The target is the plasmid stabilization system protein of Flavobacterium psychrophilum.

Target sequence, whose residues carry no prefix below: MKHELIIKEEASLEIIESYLFYESKSIGLGERFLNNPDDYFNRIQNFPEHYQIKRKPYREAFVKKFPFVIVYEISENEVIVYAVFHSSRNPSEKP

Starting antibody Fv, with heavy (H:) and light (L:) chains each numbered sequentially: VH: EVQLVQSGAEVKKPGESLKISCKGSGYTFTDYIIGWVRQMPGKGLEWMGDIDPDNSETYYSEKFKVQVTISADKSISTAYLQWSSLKASDTAMYYCARDEGLGGIGMDYWGQGTLVTVSS VL: DIVMTQTPLSLSVTPGQPASISCRSSQSLQDMSGNDRLHWYLQKPGQSPQLLIYEASNRYEGVPDRFSGSGSGTDFTLKISRVEAEDVGVYYCMQMIGLEDTFGQGTKVEIK

Structure prediction before any mutation:
């Protein structure tokens, strides 16, 4: 059964900011970026426990090709996305 | 031990089809992207495109996107590079490489290469 | 399209002497976190390429400390403090920030 997806405002803004950044690098790169998070959101909704718990209660899904992390939590029948941020050595990786 | 083992050298004529392979072992194949790189005789390296074998998402260099097809069969940990109609200008060494992707350090493991020779 | 330009294209070095290879990109290779998405590879004669330096300045495991990378943004340098016979080959920089991954033209390093 597919969980309901809730994307927090801060995560939505991070997605938009990332889209604009990549589109500034190459026309069409922002679209390639967007397709990756959408695919991962669909996987998280269908298999919410697939990804590792890194800091309770949060789980992290890593986006391939683009170094991004989706930070989320499972609450009953909901998946709550708190952040979509750059995964590298950035100290702001936590919500 | 991480290994990428490519299919053997090929000698072909213009107009023939070809599918070469890259088999990964020693790691979880679906956790990494597989990239393809061309090296024409005496020339440098050219990135051709890549595939995420977990979901078959592919991306091609503009130069190559109508010339080749990249695919994978995750059930046998294998990626493929395919031509429907070879040209003499396709004569080159073709490498596959594992791309770490996330937080990526680039292409850390490379196959041994497949030499493709296309001549009349 | 991000263009990668290496200089020199060929370098002949006396054993034990330093070597320096420049790589310039047509636009910044810094990602959103400030990391430079620039990697260096060595292709020894008859071999597949091997990773030397990742993210501009980090040595890959097993790479001797005579190799070092520096630079950021659009200008990058690979240095070999003392060139040895086993360092012969073609050195490539590669960017991984744009829509397509691209390599520099390569720098052939020989011992004279």
């Amino acid at each position: 059964m597919k969980h309901e997806l809730i994307i927090k405002e801060e995560a939505s803004l991070e997605i938009i900011e990332s889209y604009l950044f990549y589109e500034s690098k190459s026309i069409g790169l922002g679209e390639r970026f967007l397709n990756n998070p959408d695919d991962y959101f669909n996987r998280i909704q269908n298999f919410p426990e697939h990804y590792q718990i890194k800091r309770k209660p949060y789980r992290e899904a890593f986006v391939k090709k683009f170094p991004f992390v989706i930070v989320y939590e499972i609450s009953e029948n909901e998946v709550i996305v708190y952040a979509v941020f750059h995964s590298s050595r950035n100290p702001s990786e936590k919500p | 031990e991480v290994q990428l083992v490519q299919s053997g050298a090929e000698v072909k004529k213009p107009g023939e089809s070809l599918k070469i392979s890259c088999k990964g072992s020693g790691y979880t194949f679906t956790d990494y992207i597989i990239g393809w790189v061309r090296q024409m005789p005496g020339k440098g390296l050219e990135w051709m495109g890549d595939i995420d074998p977990d979901n078959s998402e592919t991306y091609y260099s503009e130069k190559f996107k109508v010339q080749v097809t990249i695919s994978a069969d995750k059930s046998i940990s294998t990626a493929y590079l395919q031509w429907s109609s070879l040209k003499a200008s396709d004569t080159a060494m073709y490498y596959c490489a594992r791309d770490e992707g996330l937080g990526g350090i680039g292409m850390d493991y490379w196959g041994q290469g497949t030499l493709v020779t296309v001549s009349s | 399209d991000i263009v990668m330009t290496q200089t020199p294209l060929s370098l002949s070095v006396t054993p034990g002497q330093p070597a320096s290879i420049s790589c310039r990109s047509s636009q910044s290779l810094q990602d959103m976190s400030g990391n430079d998405r620039l990697h260096w590879y060595l292709q020894k004669p008859g071999q597949s390429p091997q990773l030397l330096i990742y993210e501009a300045s980090n040595r890959y495991e097993g790479v001797p400390d005579r190799f070092s990378g520096s630079g950021s943004g659009t200008d990058f340098t690979l240095k070999i403090s003392r060139v040895e016979a086993e360092d012969v080959g073609v050195y490539y920089c590669m960017q991984m920030i744009g829509l397509e991954d691209t390599f520099g033209q390569g720098t052939k390093v020989e011992i004279k």

Every structure here is predicted, and every binding outcome is inferred from those models rather than measured.

The H:D31I/H:G101L substitutions are predicted to compromise affinity for the target. Originally, H:Asp31 in CDR-H1 grazes Lys64 and H:Gly101 in CDR-H3 grazes Lys65. The variant cannot be placed reliably, so contacts offer no explanation, and the starting design remains the template.

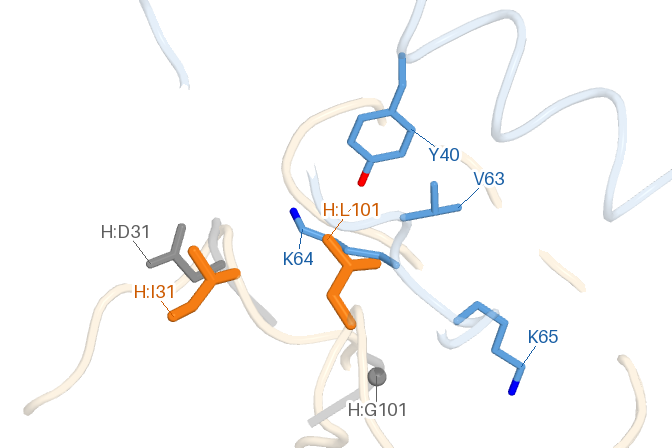
H:D31I/H:G101L overlaid on the earlier pose near Lys64 and Lys65, with old side chains gray, new ones orange and target residues blue. Throughout, dashed lines are the polar contacts of just the one model drawn; the text counts only contacts that most of the models share.

H:L102R/L:M32L is expected to leave affinity about intact. Where H:Leu102 only brushed the target, arginine lies against Lys65 and Phe66 and makes a backbone hydrogen bond to Lys65, but approaches the like-charged Arg32. In CDR-L1, leucine keeps methionine's contacts except Glu17. Gains and costs may cancel, and the template stays.

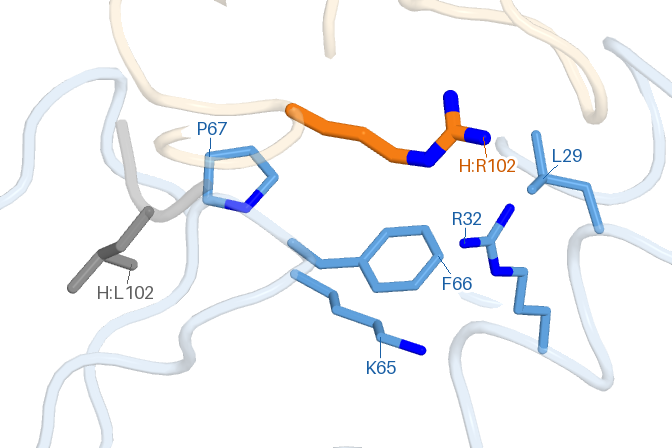
H:L102R near Arg32, Lys65 and Phe66, with the old binder overlaid on the new pose.

If H:N55F/L:Q30E is introduced, the predicted verdict is improvement. In CDR-H2, H:Asn55 hardly reached Asp39, whereas phenylalanine rests against Arg43 and Phe47, plausibly burying more surface. L:Glu30 gains a backbone hydrogen bond to Lys25, though L:Gln27 loses its packing there and L:Leu99 its bond to Ser26. Either substitution could be responsible, and this design becomes the template.

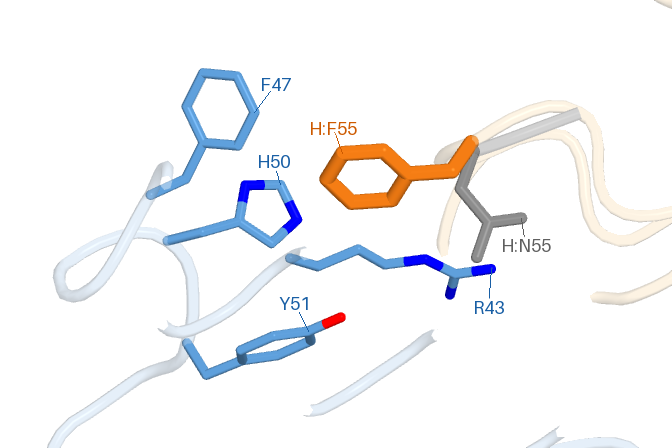
H:N55F beside Arg43 and Phe47, with the old binder overlaid on the new pose.

The likely effect of H:L102R/L:L99G is that predicted binding gets stronger. H:Arg102 leans on Phe62, where leucine met Pro67. In CDR-L3, glycine gives up leucine's packing against Leu29, Arg32, Lys65 and Phe66, and L:Glu30 loses its bond to Lys25. These contacts do not readily explain the gain, but both substitutions enter the template.

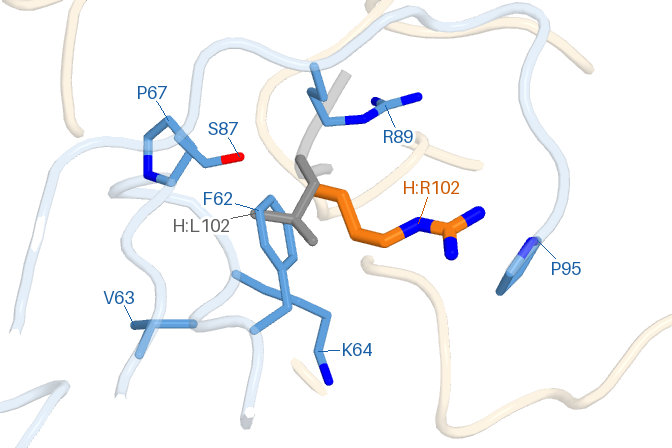
H:L102R among Phe62, Pro67 and Arg89.

Computed affinity following H:F55Y/H:G104I turns out much lower. In this template H:Phe55 covers Asp39, Tyr40 and Arg43. Tyrosine keeps only Arg43 of these while hydrogen bonding to Tyr51, and the Arg43 salt bridge passes from H:Asp54 to H:Glu57. H:Ile104 merely skims Ser87 and Ser88, and may restrict a loop that glycine left flexible.

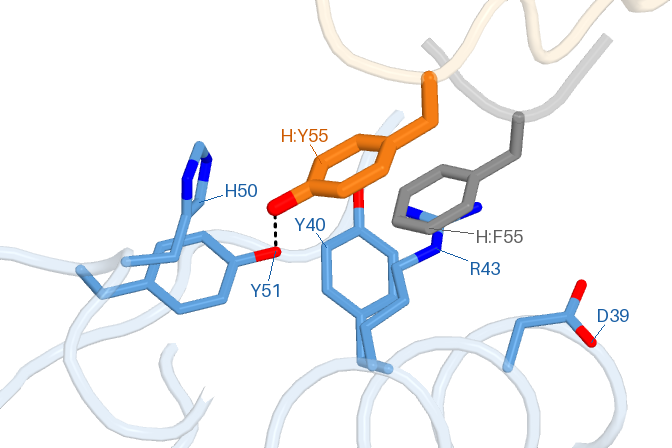
H:F55Y beside Asp39, Tyr40, Arg43 and Tyr51.

H:R102L/H:I105F weakens predicted binding. Leucine contacts Phe62 and Pro67, while the new phenylalanine scarcely reaches Pro91 and Ser92. The cost may lie in CDR-H2, where H:Phe55 slides from Asp39 and Tyr40 toward Phe47 and His50, and H:Asp54 trades its Arg43 salt bridge for a hydrogen bond to His50.

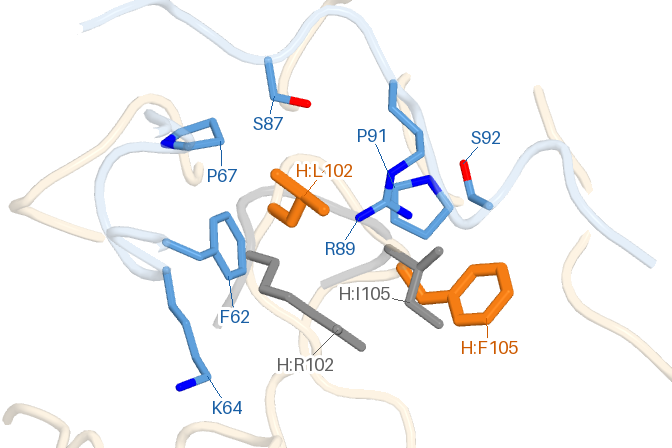
H:R102L/H:I105F near Phe62, Pro67, Pro91 and Ser92.

The H:I33Y/L:I97E substitutions severely compromise modelled affinity. H:Ile33 sits against both Lys64 and Lys65, but tyrosine retains only Lys65. L:Glu97 turns a marginal contact with Lys25 into a salt bridge. Perhaps that cannot repay the lost packing or the cost of desolvating a carboxylate.

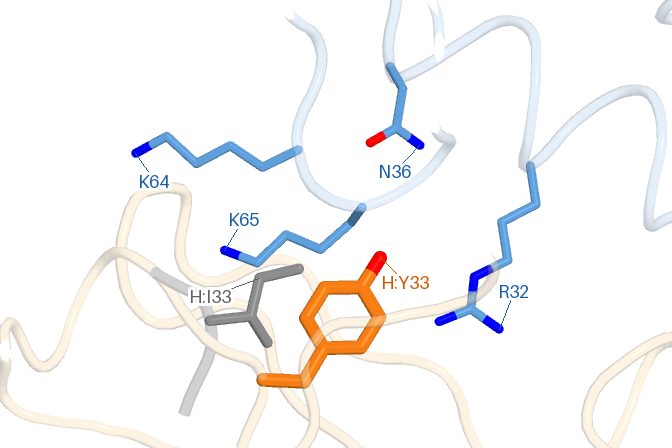
H:I33Y beside Lys64 and Lys65.

H:F55E/H:G103L is expected to lower affinity sharply. Glutamate pairs with Arg43 and hydrogen bonds to Tyr51, but the ring's contact with Asp39 goes, as does the H:Asp54 bridge to Arg43. Another acid may crowd this already acidic loop. H:Leu103 adds little, brushing Ser88 where glycine brushed Pro67.

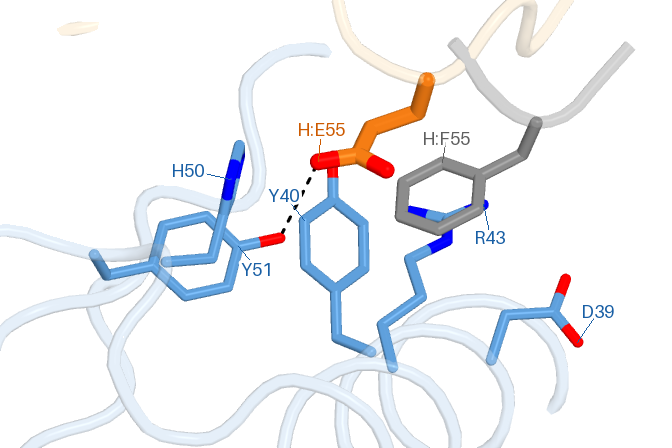
H:F55E near Tyr40, Arg43 and Tyr51.

With H:R102I/L:D31E, the predicted verdict is impairment. Isoleucine keeps the Phe62 contact, and the longer L:Glu31 reaches beyond His86 to Tyr22 and Pro67. Both look harmless locally, but H:Phe55 again slides off Asp39 and Tyr40 and H:Asp54 releases Arg43, which may outweigh the additions.

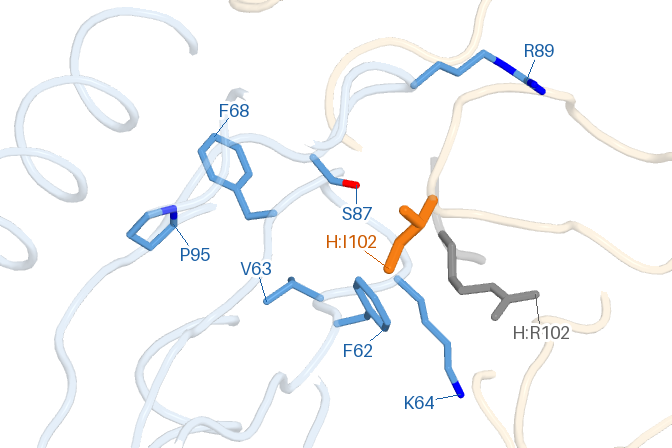
H:R102I near Phe62, Ser87 and Arg89.

H:F55V/H:G103Y weakens binding in the model. Valine touches the same residues as H:Phe55, presumably with less surface, while H:Tyr103 finds no lasting partner in place of glycine's slight contact with Pro67. The whole pose shifts, so the cause is hard to localize.

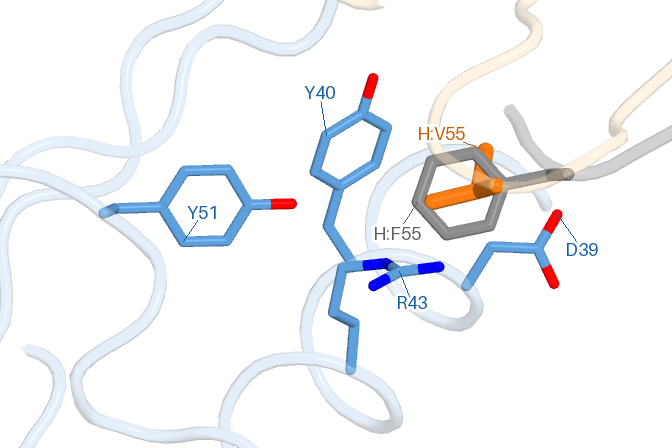
H:F55V beside Asp39, Tyr40 and Arg43.

Predicted affinity following H:D52Q/L:E30Y turns out far lower. H:Asp52 forms a salt bridge with Lys64, and neutral glutamine preserves only the packing. Neighboring H:Asp54 loses Arg43, and H:Phe55 loses Asp39 and Tyr40. A backbone hydrogen bond from L:Tyr30 to Lys25 seems poor compensation.

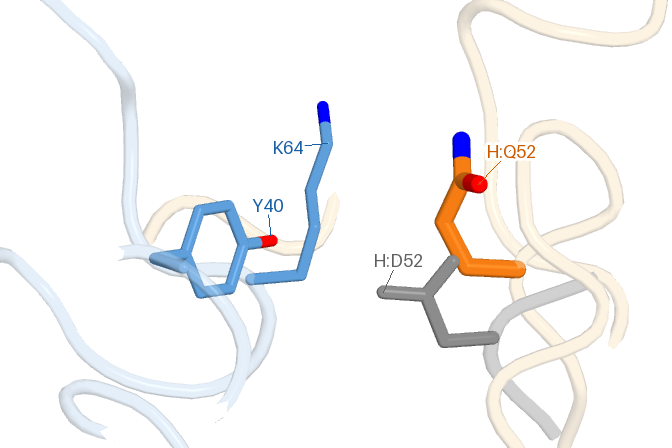
H:D52Q beside Tyr40 and Lys64.

The expected effect of H:T30W/L:E100A is that binding gets neither stronger nor weaker. Tryptophan loses the backbone hydrogen bond from H:Thr30 to Lys64, possibly offset by a new one from L:Gly98 to Arg32. Neither L:Glu100 nor its replacement holds a steady contact. The template is unchanged.

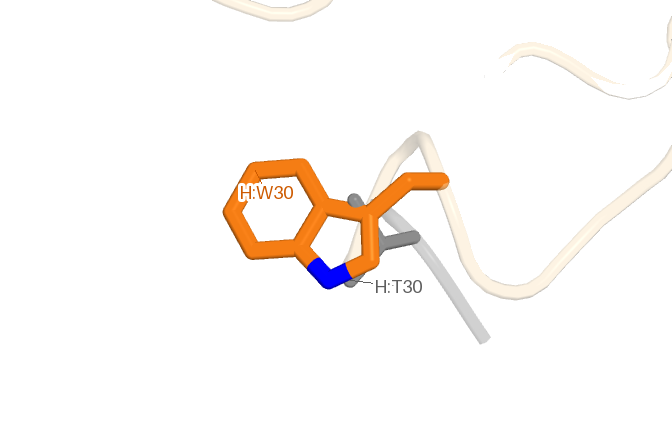
H:T30W, with no target residue close enough to draw.

The H:D52S/L:S28Y substitutions greatly compromise predicted affinity. Serine, short and uncharged, loses the Lys64 salt bridge, and H:Asp54 and H:Phe55 drift toward His50. L:Tyr28 replaces a backbone hydrogen bond to Lys25 with packing. Both designs lacking H:Asp52 fare badly, suggesting that its charge anchors the loop.

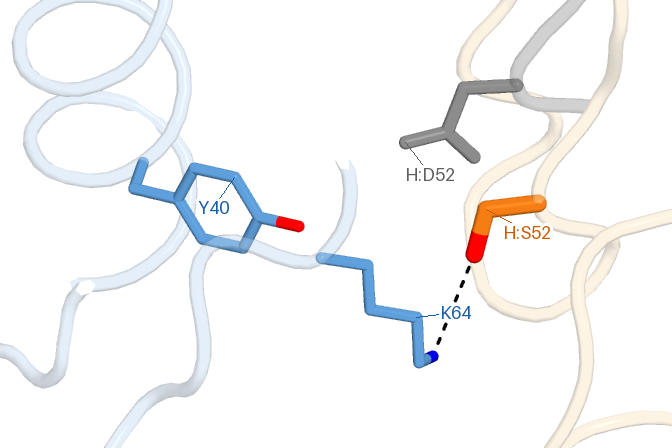
H:D52S beside Tyr40 and Lys64.

L:M32Y/L:S33H is expected to lower affinity substantially. L:Met32 nestles among Glu17, Ser18, Phe21, Phe68 and His86. Tyrosine leaves the last two and extends along the helix toward Glu14, as though a rigid ring fits poorly. L:His33 still contacts His86, hydrogen bonding to its backbone.

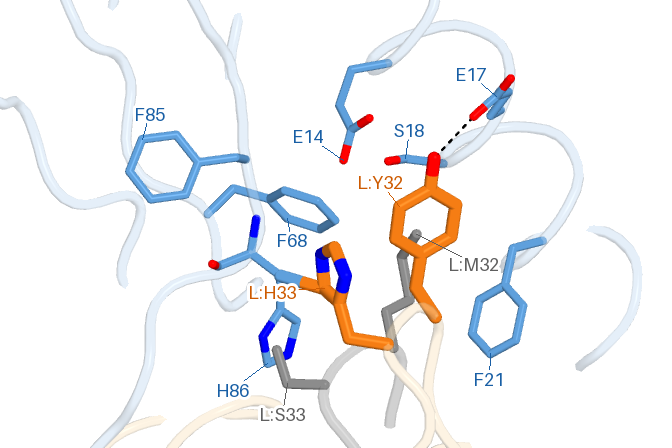
L:M32Y/L:S33H among Glu14, Glu17, Phe21, Phe68 and His86.

If H:R102E/L:R37Q is introduced, the computed verdict is impairment. Glutamate abandons Phe62 and hydrogen bonds to Tyr22 and His86, while L:Gln37 loses arginine's faint contacts with Pro67 and His86. The rearrangement may come at the expense of CDR-H2, since H:Asp54 loses Arg43 and H:Phe55 leaves Asp39 and Tyr40.

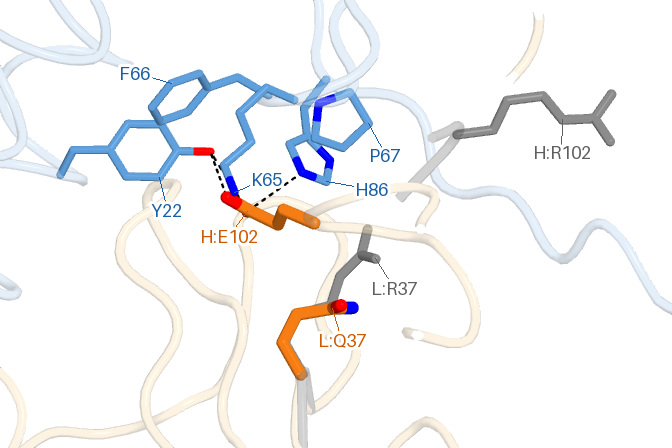
H:R102E/L:R37Q near Tyr22, Pro67 and His86, with the old binder overlaid on the new pose.

H:R102Y/L:M32F markedly weakens predicted binding. Tyrosine lies along Lys65, Phe66 and Pro67 instead of Phe62, and the same CDR-H2 contacts are lost. L:Phe32 misses Glu17 and Phe68, again suggesting that an aromatic ring cannot follow methionine into this site.

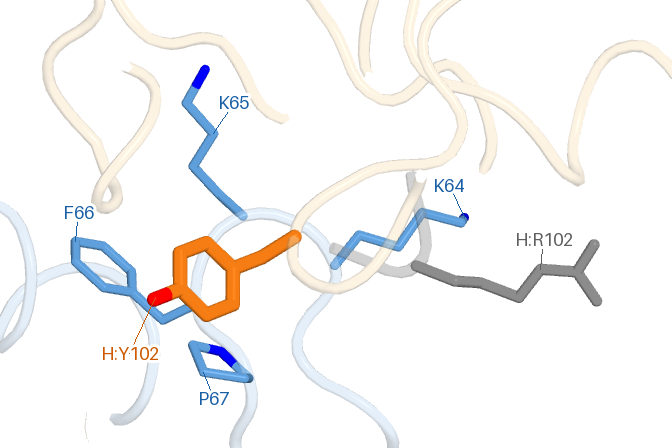
H:R102Y along Lys64 to Pro67, with the old binder overlaid on the new pose.

Modelled affinity following H:E57K/H:Y59F turns out higher. H:Glu57 sat close to the like-charged Asp39, whereas lysine forms a salt bridge with it and hydrogen bonds to the Asn35 backbone. H:Phe59 rests on Arg32 just as tyrosine did. Charge reversal is the more evident explanation, though it is not tested alone, and both substitutions join the template.

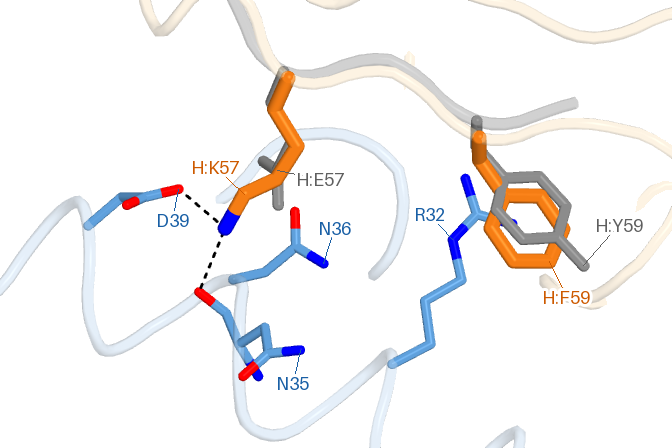
H:E57K/H:Y59F beside Arg32, Asn35 and Asp39.

The expected effect of H:R102F/L:M32N is that binding gets weaker. Phenylalanine keeps Phe62 and Pro67 and adds Ser87 and Arg89. L:Asn32 hydrogen bonds to Ser18 but loses Phe68 and His86, so a small polar side chain may underfill this largely aromatic site. The template stands.

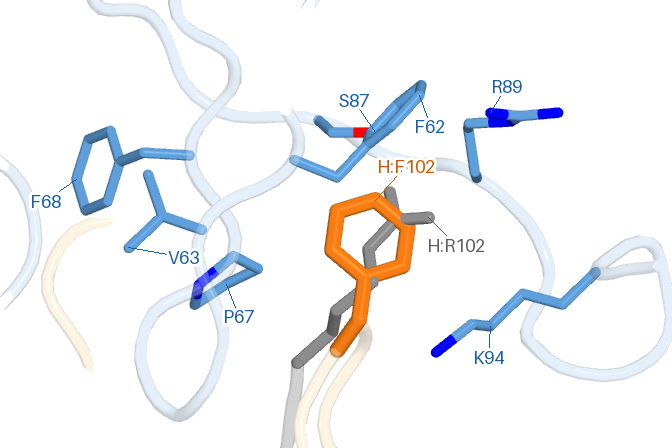
H:R102F among Phe62, Pro67, Ser87 and Arg89.

The best design of the series therefore carries H:N55F/H:E57K/H:Y59F/H:L102R/L:Q30E/L:L99G. It is predicted to bind far better than the start, with moderate confidence in the modelled interface.

Its sequence is: VH: EVQLVQSGAEVKKPGESLKISCKGSGYTFTDYIIGWVRQMPGKGLEWMGDIDPDFSKTFYSEKFKVQVTISADKSISTAYLQWSSLKASDTAMYYCARDEGRGGIGMDYWGQGTLVTVSS VL: DIVMTQTPLSLSVTPGQPASISCRSSQSLEDMSGNDRLHWYLQKPGQSPQLLIYEASNRYEGVPDRFSGSGSGTDFTLKISRVEAEDVGVYYCMQMIGGEDTFGQGTKVEIK

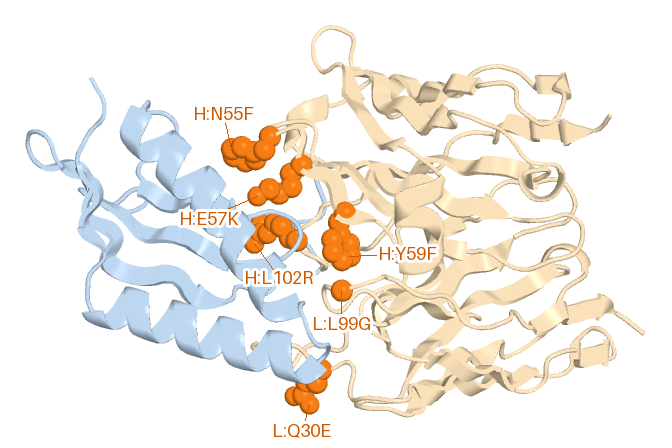
The final complex, with the target pale blue, the binder pale orange and side chains that differ from the start as orange spheres.

Because substitutions come in pairs, the preferences of single positions remain inferences. The predictions favor a CDR-H2 that matches the target's charges locally: acids at H:50, H:52 and H:54 for Arg32, Arg43, Lys64 and Lys65, but lysine at H:57 opposite Asp39. They favor phenylalanine at H:55 against Asp39, Tyr40 and Arg43, an aromatic ring at H:59 on Arg32, and isoleucine at H:33 across the two lysines. Arginine at H:102, near Phe62 and Pro67, does best in company with glycine at L:99. In CDR-L1, they favor a flexible, nonaromatic hydrophobe at L:32, methionine or perhaps leucine, with L:Asp31 and L:Ser33 against His86.

The predictions argue against neutralizing H:Asp52, placing rings or asparagine at L:32, and putting bulky residues in place of the CDR-H3 glycines. They also discourage gaining contacts at the expense of the salt bridge between H:Asp54 and Arg43, since every design that loses it ranks below its template.